The target is a biotin protein ligase from Propionibacteriaceae, the enzyme that attaches biotin to biotin carboxyl-carrier protein.

Target sequence: MPANVPPDPERLAEVLLAPPIGWSSVQVLPEIGSTNTELVARAAAGAAHGSVLITDNQTAGRGRLDRTWTTPPGVAVACSVLLRPPAELPVASWPWLSPLLGLAVSRGVRRFSGLEVLLKWPNDVLIGDRKLSGLLAVRVQTPEGPVAVLGFGINVTAAAEELPVPTATSLLLEGAPTDATELLVAVLTELAELWRIWLSDTEQVAAAYRVECGTLGRRVRVVLGPGREVVGRAVGIDAHGSLQVEGPGGTKAYPAGDVIHLRALE

The starting design is a 74-residue minibinder: MKLREEIKKLVEENKGKDDKMMNWLEYILDVADEDFSDEEFKKFIKFLRLEMQMYFSEEEVEKFIEEIKKLFGY

Predicted structure:
Amino acid sequence: MPANVPPDPERLAEVLLAPPIGWSSVQVLPEIGSTNTELVARAAAGAAHGSVLITDNQTAGRGRLDRTWTTPPGVAVACSVLLRPPAELPVASWPWLSPLLGLAVSRGVRRFSGLEVLLKWPNDVLIGDRKLSGLLAVRVQTPEGPVAVLGFGINVTAAAEELPVPTATSLLLEGAPTDATELLVAVLTELAELWRIWLSDTEQVAAAYRVECGTLGRRVRVVLGPGREVVGRAVGIDAHGSLQVEGPGGTKAYPAGDVIHLRALE
Amino acid sequence: MKLREEIKKLVEENKGKDDKMMNWLEYILDVADEDFSDEEFKKFIKFLRLEMQMYFSEEEVEKFIEEIKKLFGY
């Protein structure tokens, strides 16, 4: 099966470090365990805001709850970004950083590929019902205050047998362009803009997420644990980023949970 | 049974006062199992810590985690 053309560090630096995008550094590594894990360690050691770390070969990729995200070398890209929010921003703004990452990935992929891309609350980017990208936001406490590491993985050239589950997909499988360098340029350009918007008005990010979230308006199953689930209609995202689900007993807000989009007869 | 009643009391104490904390307490009512194995409980605590850090300060999360541990008998 064909592998990616590896991300081009010179092209990425040329575009992403330049104003108005202005990331502070971009590093492409040929192999690493996890870009998030490495950048968390660097954040604790004082790494600057706007540090970007990229690989097309994650050997120990992580999702929420230490779930693994693994593909063969060279068929997906992983990227982590270090953000240092100003101290005056309240903790209440932080729940919108993961939605901000989701918006960046979905908008970047849409611009790059022309595909219909959906956000699934809380951490997935889909094409149809198929997962293209997973997202992970981590808060890192440092002596200078808390910082965020925002990580995403995107399946680029992975074939169906190279994906971890049958419900995953790749850009190649969807018939899209597979230039990993230009994909990352598109995503990281969107992230830089959304970051600036978030700094000035967190509600604009929240509003954009509510418009672009493909979970809203659907019947959903929220999986809470083994044998425990809630079925209802996703009707909103509250001020804290929780999914509002309307059921027979009324509307309840869920701050966490795995979501499955249902059809009317399920 | 006693665990669920104690968490329900905490939900009522936070209702209308701290809706963010109420959402998390109600989440725990939905997911908590007095019969968690030690391994399941450890994963649950790790999940809570990871997810709540985006909503609350580090101090608030650790205080909450300690209260949850006490309720489960740890």

The site on the target combines nonpolar patches, at W94 and L97, at L65, and at L224, P255 and A256, with the charged residues R64, D66, R139, R228 and K252. The binder covers it mainly with helices 2 and 3. All structures and outcomes here are computed, and none has been measured by experiment.

## Design 1: positions 53 and 54

We swap Q to F at position 53 and M to G at position 54, and engagement with the target likely fades sharply. In the starting helix 3, Q53 lies against target R139, while M54 reaches target W94, L97 and R139. The variant has no reliable pose. Glycine removes the methionine's packing and may weaken the helix, but the two swaps cannot be judged separately.

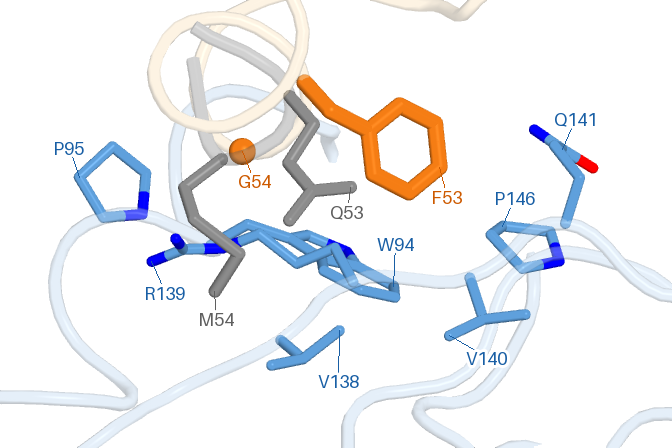
Q to F at position 53 and M to G at position 54 near target W94, V138 and R139, with old side chains gray, new ones orange and target residues blue. Dashes in these pictures mark polar contacts in a single prediction; the discussion ignores those that don't recur across predictions.

## Design 2: position 31

Engineered into the starting design, V to H at position 31 is predicted to loosen binding. V31, at the end of helix 2, rests on target L224, and its backbone hydrogen-bonds to target R228. The variant cannot be placed with confidence, so the contacts offer no explanation.

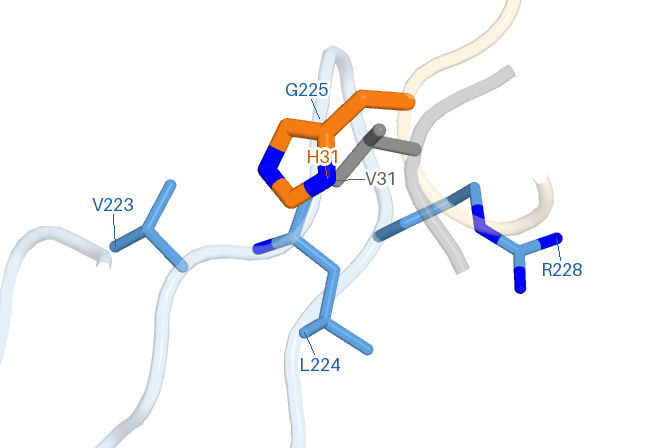
V to H at position 31, beside target L224, G225 and R228.

## Design 3: position 51

In terms of predicted binding, E to Q at position 51 is a step backward from the start. E51, in helix 3, forms a salt bridge with target R64. Glutamine has nearly the same shape but no charge, so the charge probably matters, although there is no trustworthy pose to inspect.

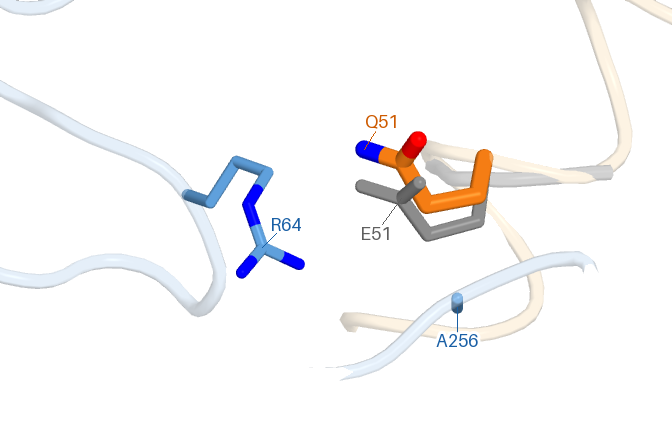
E to Q at position 51, with target R64 and A256.

## Design 4: position 47

Swapping F to E at position 47 gives a better predicted binder than the start, and the swap is carried forward. F47, in helix 3, touches target L65 and A256, whereas glutamate keeps only L65. Its neighbours fill in: binder L50 now meets L65, and E51 meets both L65 and A256. The backbones of D30 and Q53 lose their hydrogen bonds to target R228 and R139, respectively. Removing the ring may let the helix settle differently, and an acid plausibly suits nearby target R64.

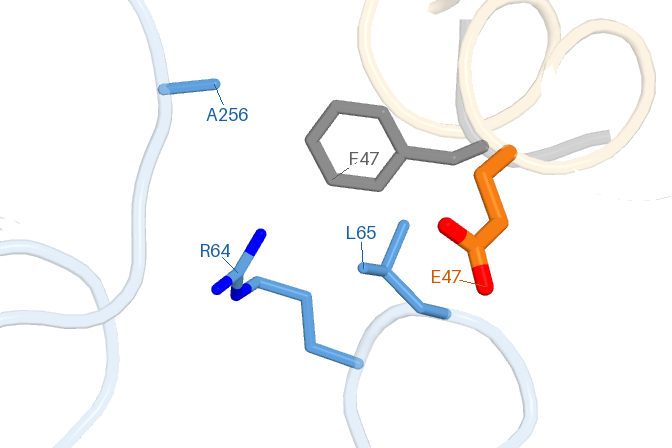
F to E at position 47, near target R64, L65 and A256.

## Design 5: position 32

With A to Q at position 32, predicted binding heads steeply downward from the best design so far, now design 4. Both residues merely graze target R228 from the loop after helix 2, so the contacts do not account for the drop.

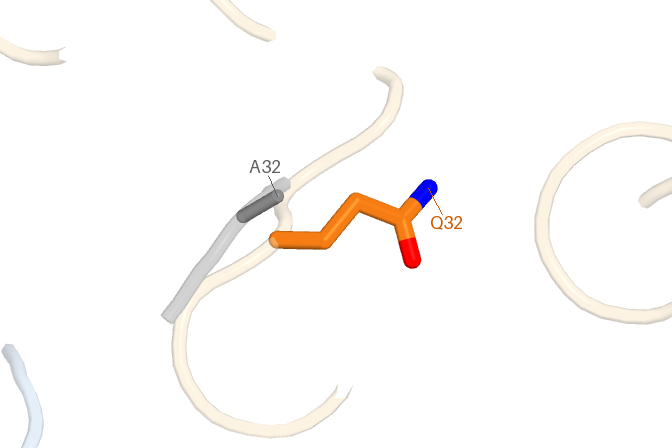
A to Q at position 32, with no target residue close enough to draw.

## Design 6: position 54

With M to R at position 54, expected affinity comes out far behind the best design so far. M54 nestles among target W94, L97, A137, V138 and R139. No dependable pose emerges for the variant, but I suspect that a positive charge is costly in a largely nonpolar pocket bordered by another arginine.

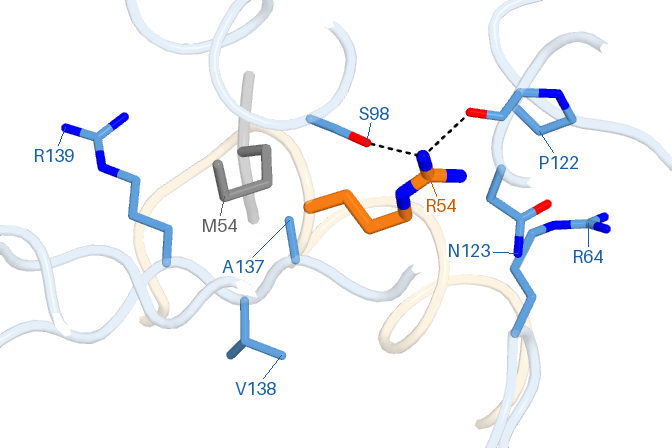
M to R at position 54, among target S98, N123, A137 and R139.

## Design 7: positions 32 and 50

After swapping A to K at position 32 and L to R at position 50, engagement likely falls far below that of design 4. A32 hardly reaches the target, while L50 leans on target L65. The new pose is uncertain. Arginine may spoil that leucine pairing, but position 32 has already proved sensitive alone, so either swap could be responsible.

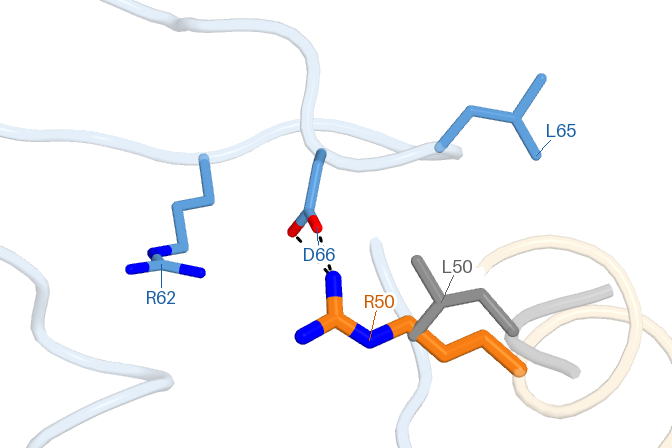
L to R at position 50, near target R62, L65 and D66.

## Design 8: positions 54 and 56

Built into the best design so far, M to Q at position 54 and F to I at position 56 loosen modelled binding. Q54 trades the methionine's packing for contact with target L136 and hydrogen bonds to target S98, N123 and R139. In the following loop, I56 loses the backbone hydrogen bond that F56 makes to R139, though binder K20, Q53 and Y55 gain backbone bonds. Extra polar contacts apparently do not repay the losses, but neither swap is isolated here.

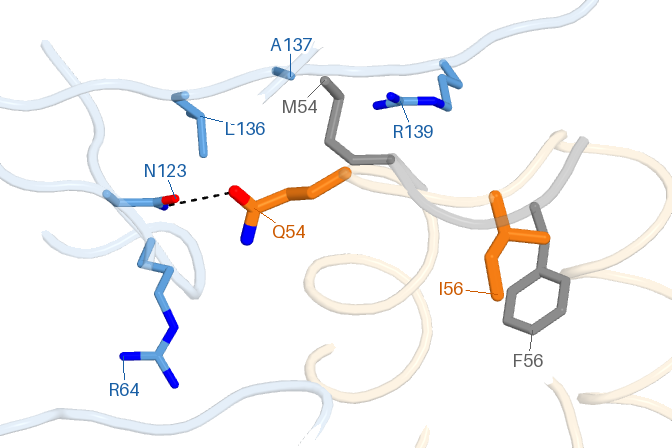
M to Q at position 54 and F to I at position 56, with the old binder laid onto the new pose near target N123, L136 and R139.

## Design 9: positions 19 and 31

For predicted binding, D to N at position 19 with V to M at position 31 is a long step backward from design 4. The swaps sit at opposite ends of helix 2. Residue 19 still only brushes target H240 and residue 31 still rests on target L224, leaving the loss unexplained.

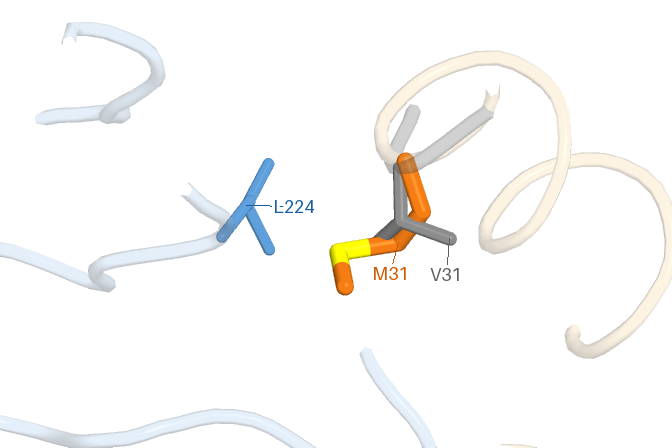
V to M at position 31, beside target L224.

## Design 10: position 54

Swapping M to Y at position 54 makes a worse predicted binder than the best design so far. Tyrosine hydrogen-bonds to the backbone of target W94, L97 and S98 and lies against P95, S98 and A137. Of the methionine's packing partners, only A137 remains in that role. My reading is that a flexible nonpolar chain fills this pocket better than a rigid ring with a polar tip.

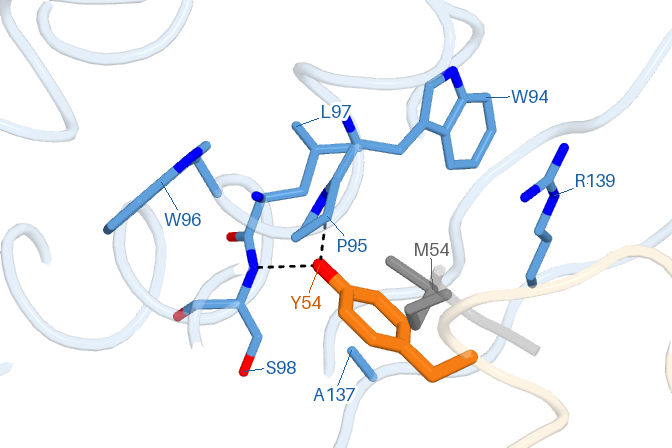
M to Y at position 54, among target W94, P95, L97 and S98.

## Design 11: position 47

For E to K at position 47, the predicted direction of binding is downward from design 4. Lysine still touches target L65, and the backbone of binder V31 even regains its hydrogen bond to target R228. With the packing partner unchanged, charge reversal near target R64 is the likeliest cause.

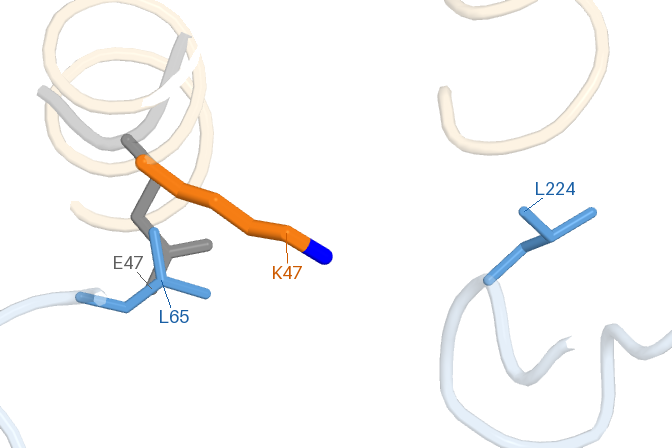
E to K at position 47, with target L65 and L224.

## Design 12: position 51

With E to Y at position 51, computed affinity trails the best design so far by a wide margin. E51 pairs with target R64 and fits against target L65 and A256. The variant finds no convincing pose. Like glutamine, tyrosine forfeits the salt bridge, and its bulk may also crowd the site.

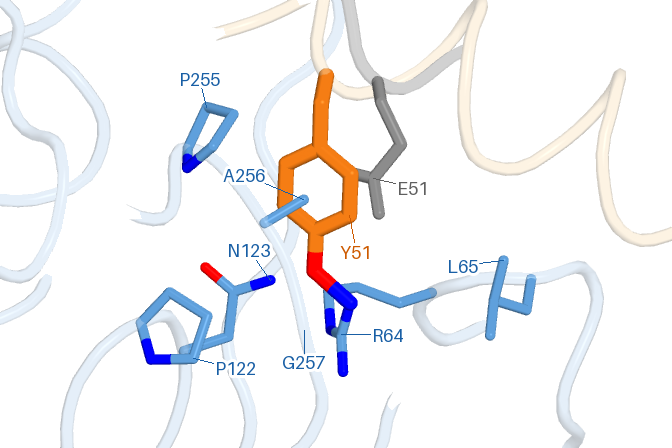
E to Y at position 51, near target R64, L65 and A256.

## Design 13: position 31

When V to H at position 31 is made in design 4, engagement with the target likely intensifies, and this becomes the best design so far. Histidine keeps the contact with target L224. Along helix 2, E26 gains a salt bridge to target K252, and the D30 backbone bonds to target G225 and R228. The same swap fares worse in design 2, which differs only in having F47. Perhaps E47 lets the binder sit in a way that accommodates the ring.

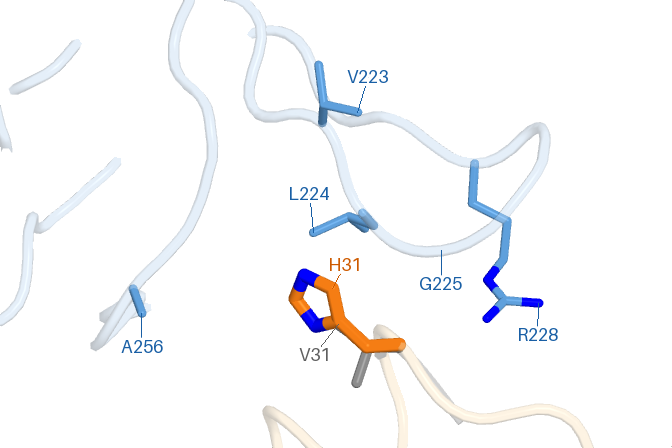
V to H at position 31, with target L224, G225, R228 and A256.

## Design 14: position 56

Introduced into design 13, F to L at position 56 is expected to loosen binding. This loop residue hydrogen-bonds to target R139 through its backbone with either side chain, so the contacts do not reveal why leucine does worse.

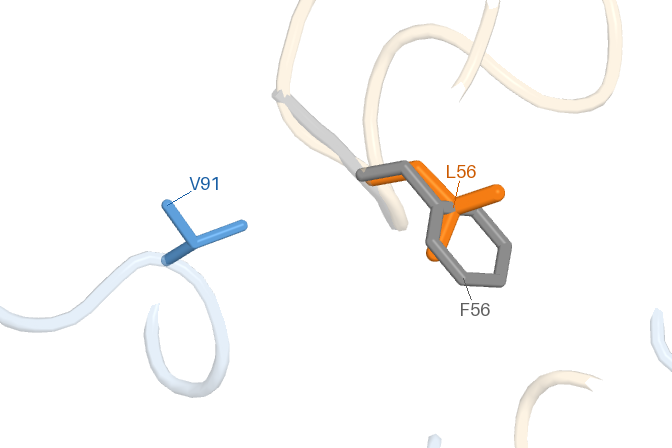
F to L at position 56, near target V91.

## Design 15: positions 55 and 56

In terms of predicted binding, Y to K at position 55 with F to L at position 56 improves on design 13, and both swaps are kept. K55, at the end of helix 3, preserves the tyrosine's contact with target P95 and its hydrogen bond to the backbone of target P255. Binder Q53 gains hydrogen bonds to target A137 and R139, and S57 meets target V91, while the E26 salt bridge is lost. Since L56 alone is unfavorable, lysine appears to supply the gain, at least alongside L56, perhaps by letting this end of the helix seat more closely.

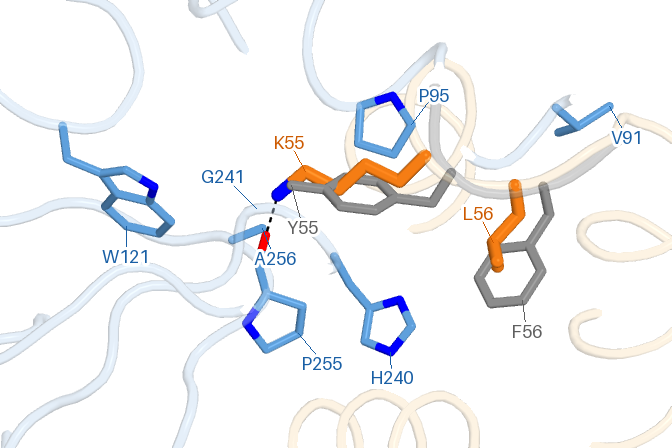
Y to K at position 55 and F to L at position 56, near target V91, P95, H240 and P255.

## Design 16: position 27

Swapping Y to H at position 27 yields a far worse predicted binder than design 15. Y27, in helix 2, lies across target P255 and A256. The variant's placement is unreliable, but the smaller, more polar histidine presumably covers this nonpolar patch poorly.

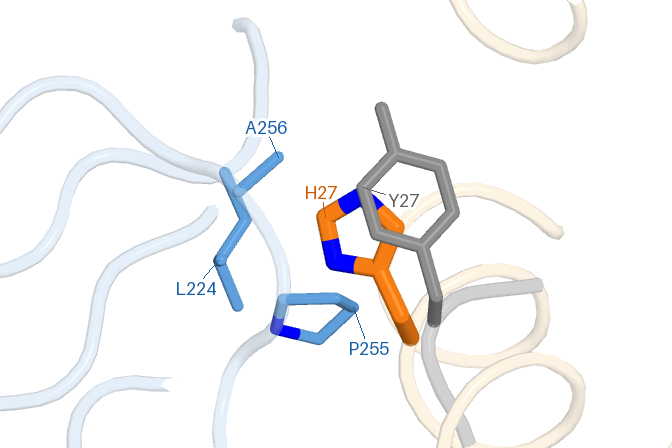
Y to H at position 27, beside target L224, P255 and A256.

## What this target wants

The overall best is design 15, predicted to bind far better than the start. It carries F to E at position 47, V to H at position 31, Y to K at position 55 and F to L at position 56.

Final sequence: MKLREEIKKLVEENKGKDDKMMNWLEYILDHADEDFSDEEFKKFIKELRLEMQMKLSEEEVEKFIEEIKKLFGY

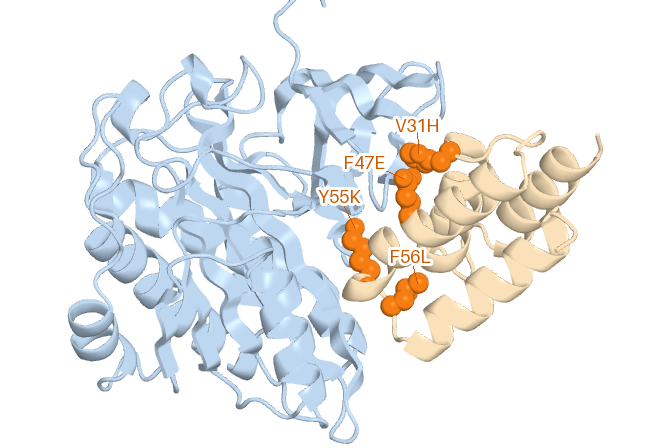
The whole final complex, with the target pale blue, the binder pale orange and the side chains that differ from the start as orange spheres.

On helix 3, the predictions favor a flexible, nonpolar methionine at position 54 for the target's W94 and L97 pocket, and glutamates at 47 and 51 near target R64. The best design also keeps L50 against target L65 and K46 paired with target D66. On helix 2, they favor tyrosine at 27 over target P255 and A256, with D30 pairing with target K252. Other preferences depend on context: histidine at 31 helps once E47 is present, and leucine at 56 is retained only in company with lysine at 55.

The predictions argue against polar, charged or bulky replacements at 54, losing the acid at 51, a positive charge at 47 and a smaller polar ring at 27. They also favor keeping the small alanine at 32, however little it touches the target.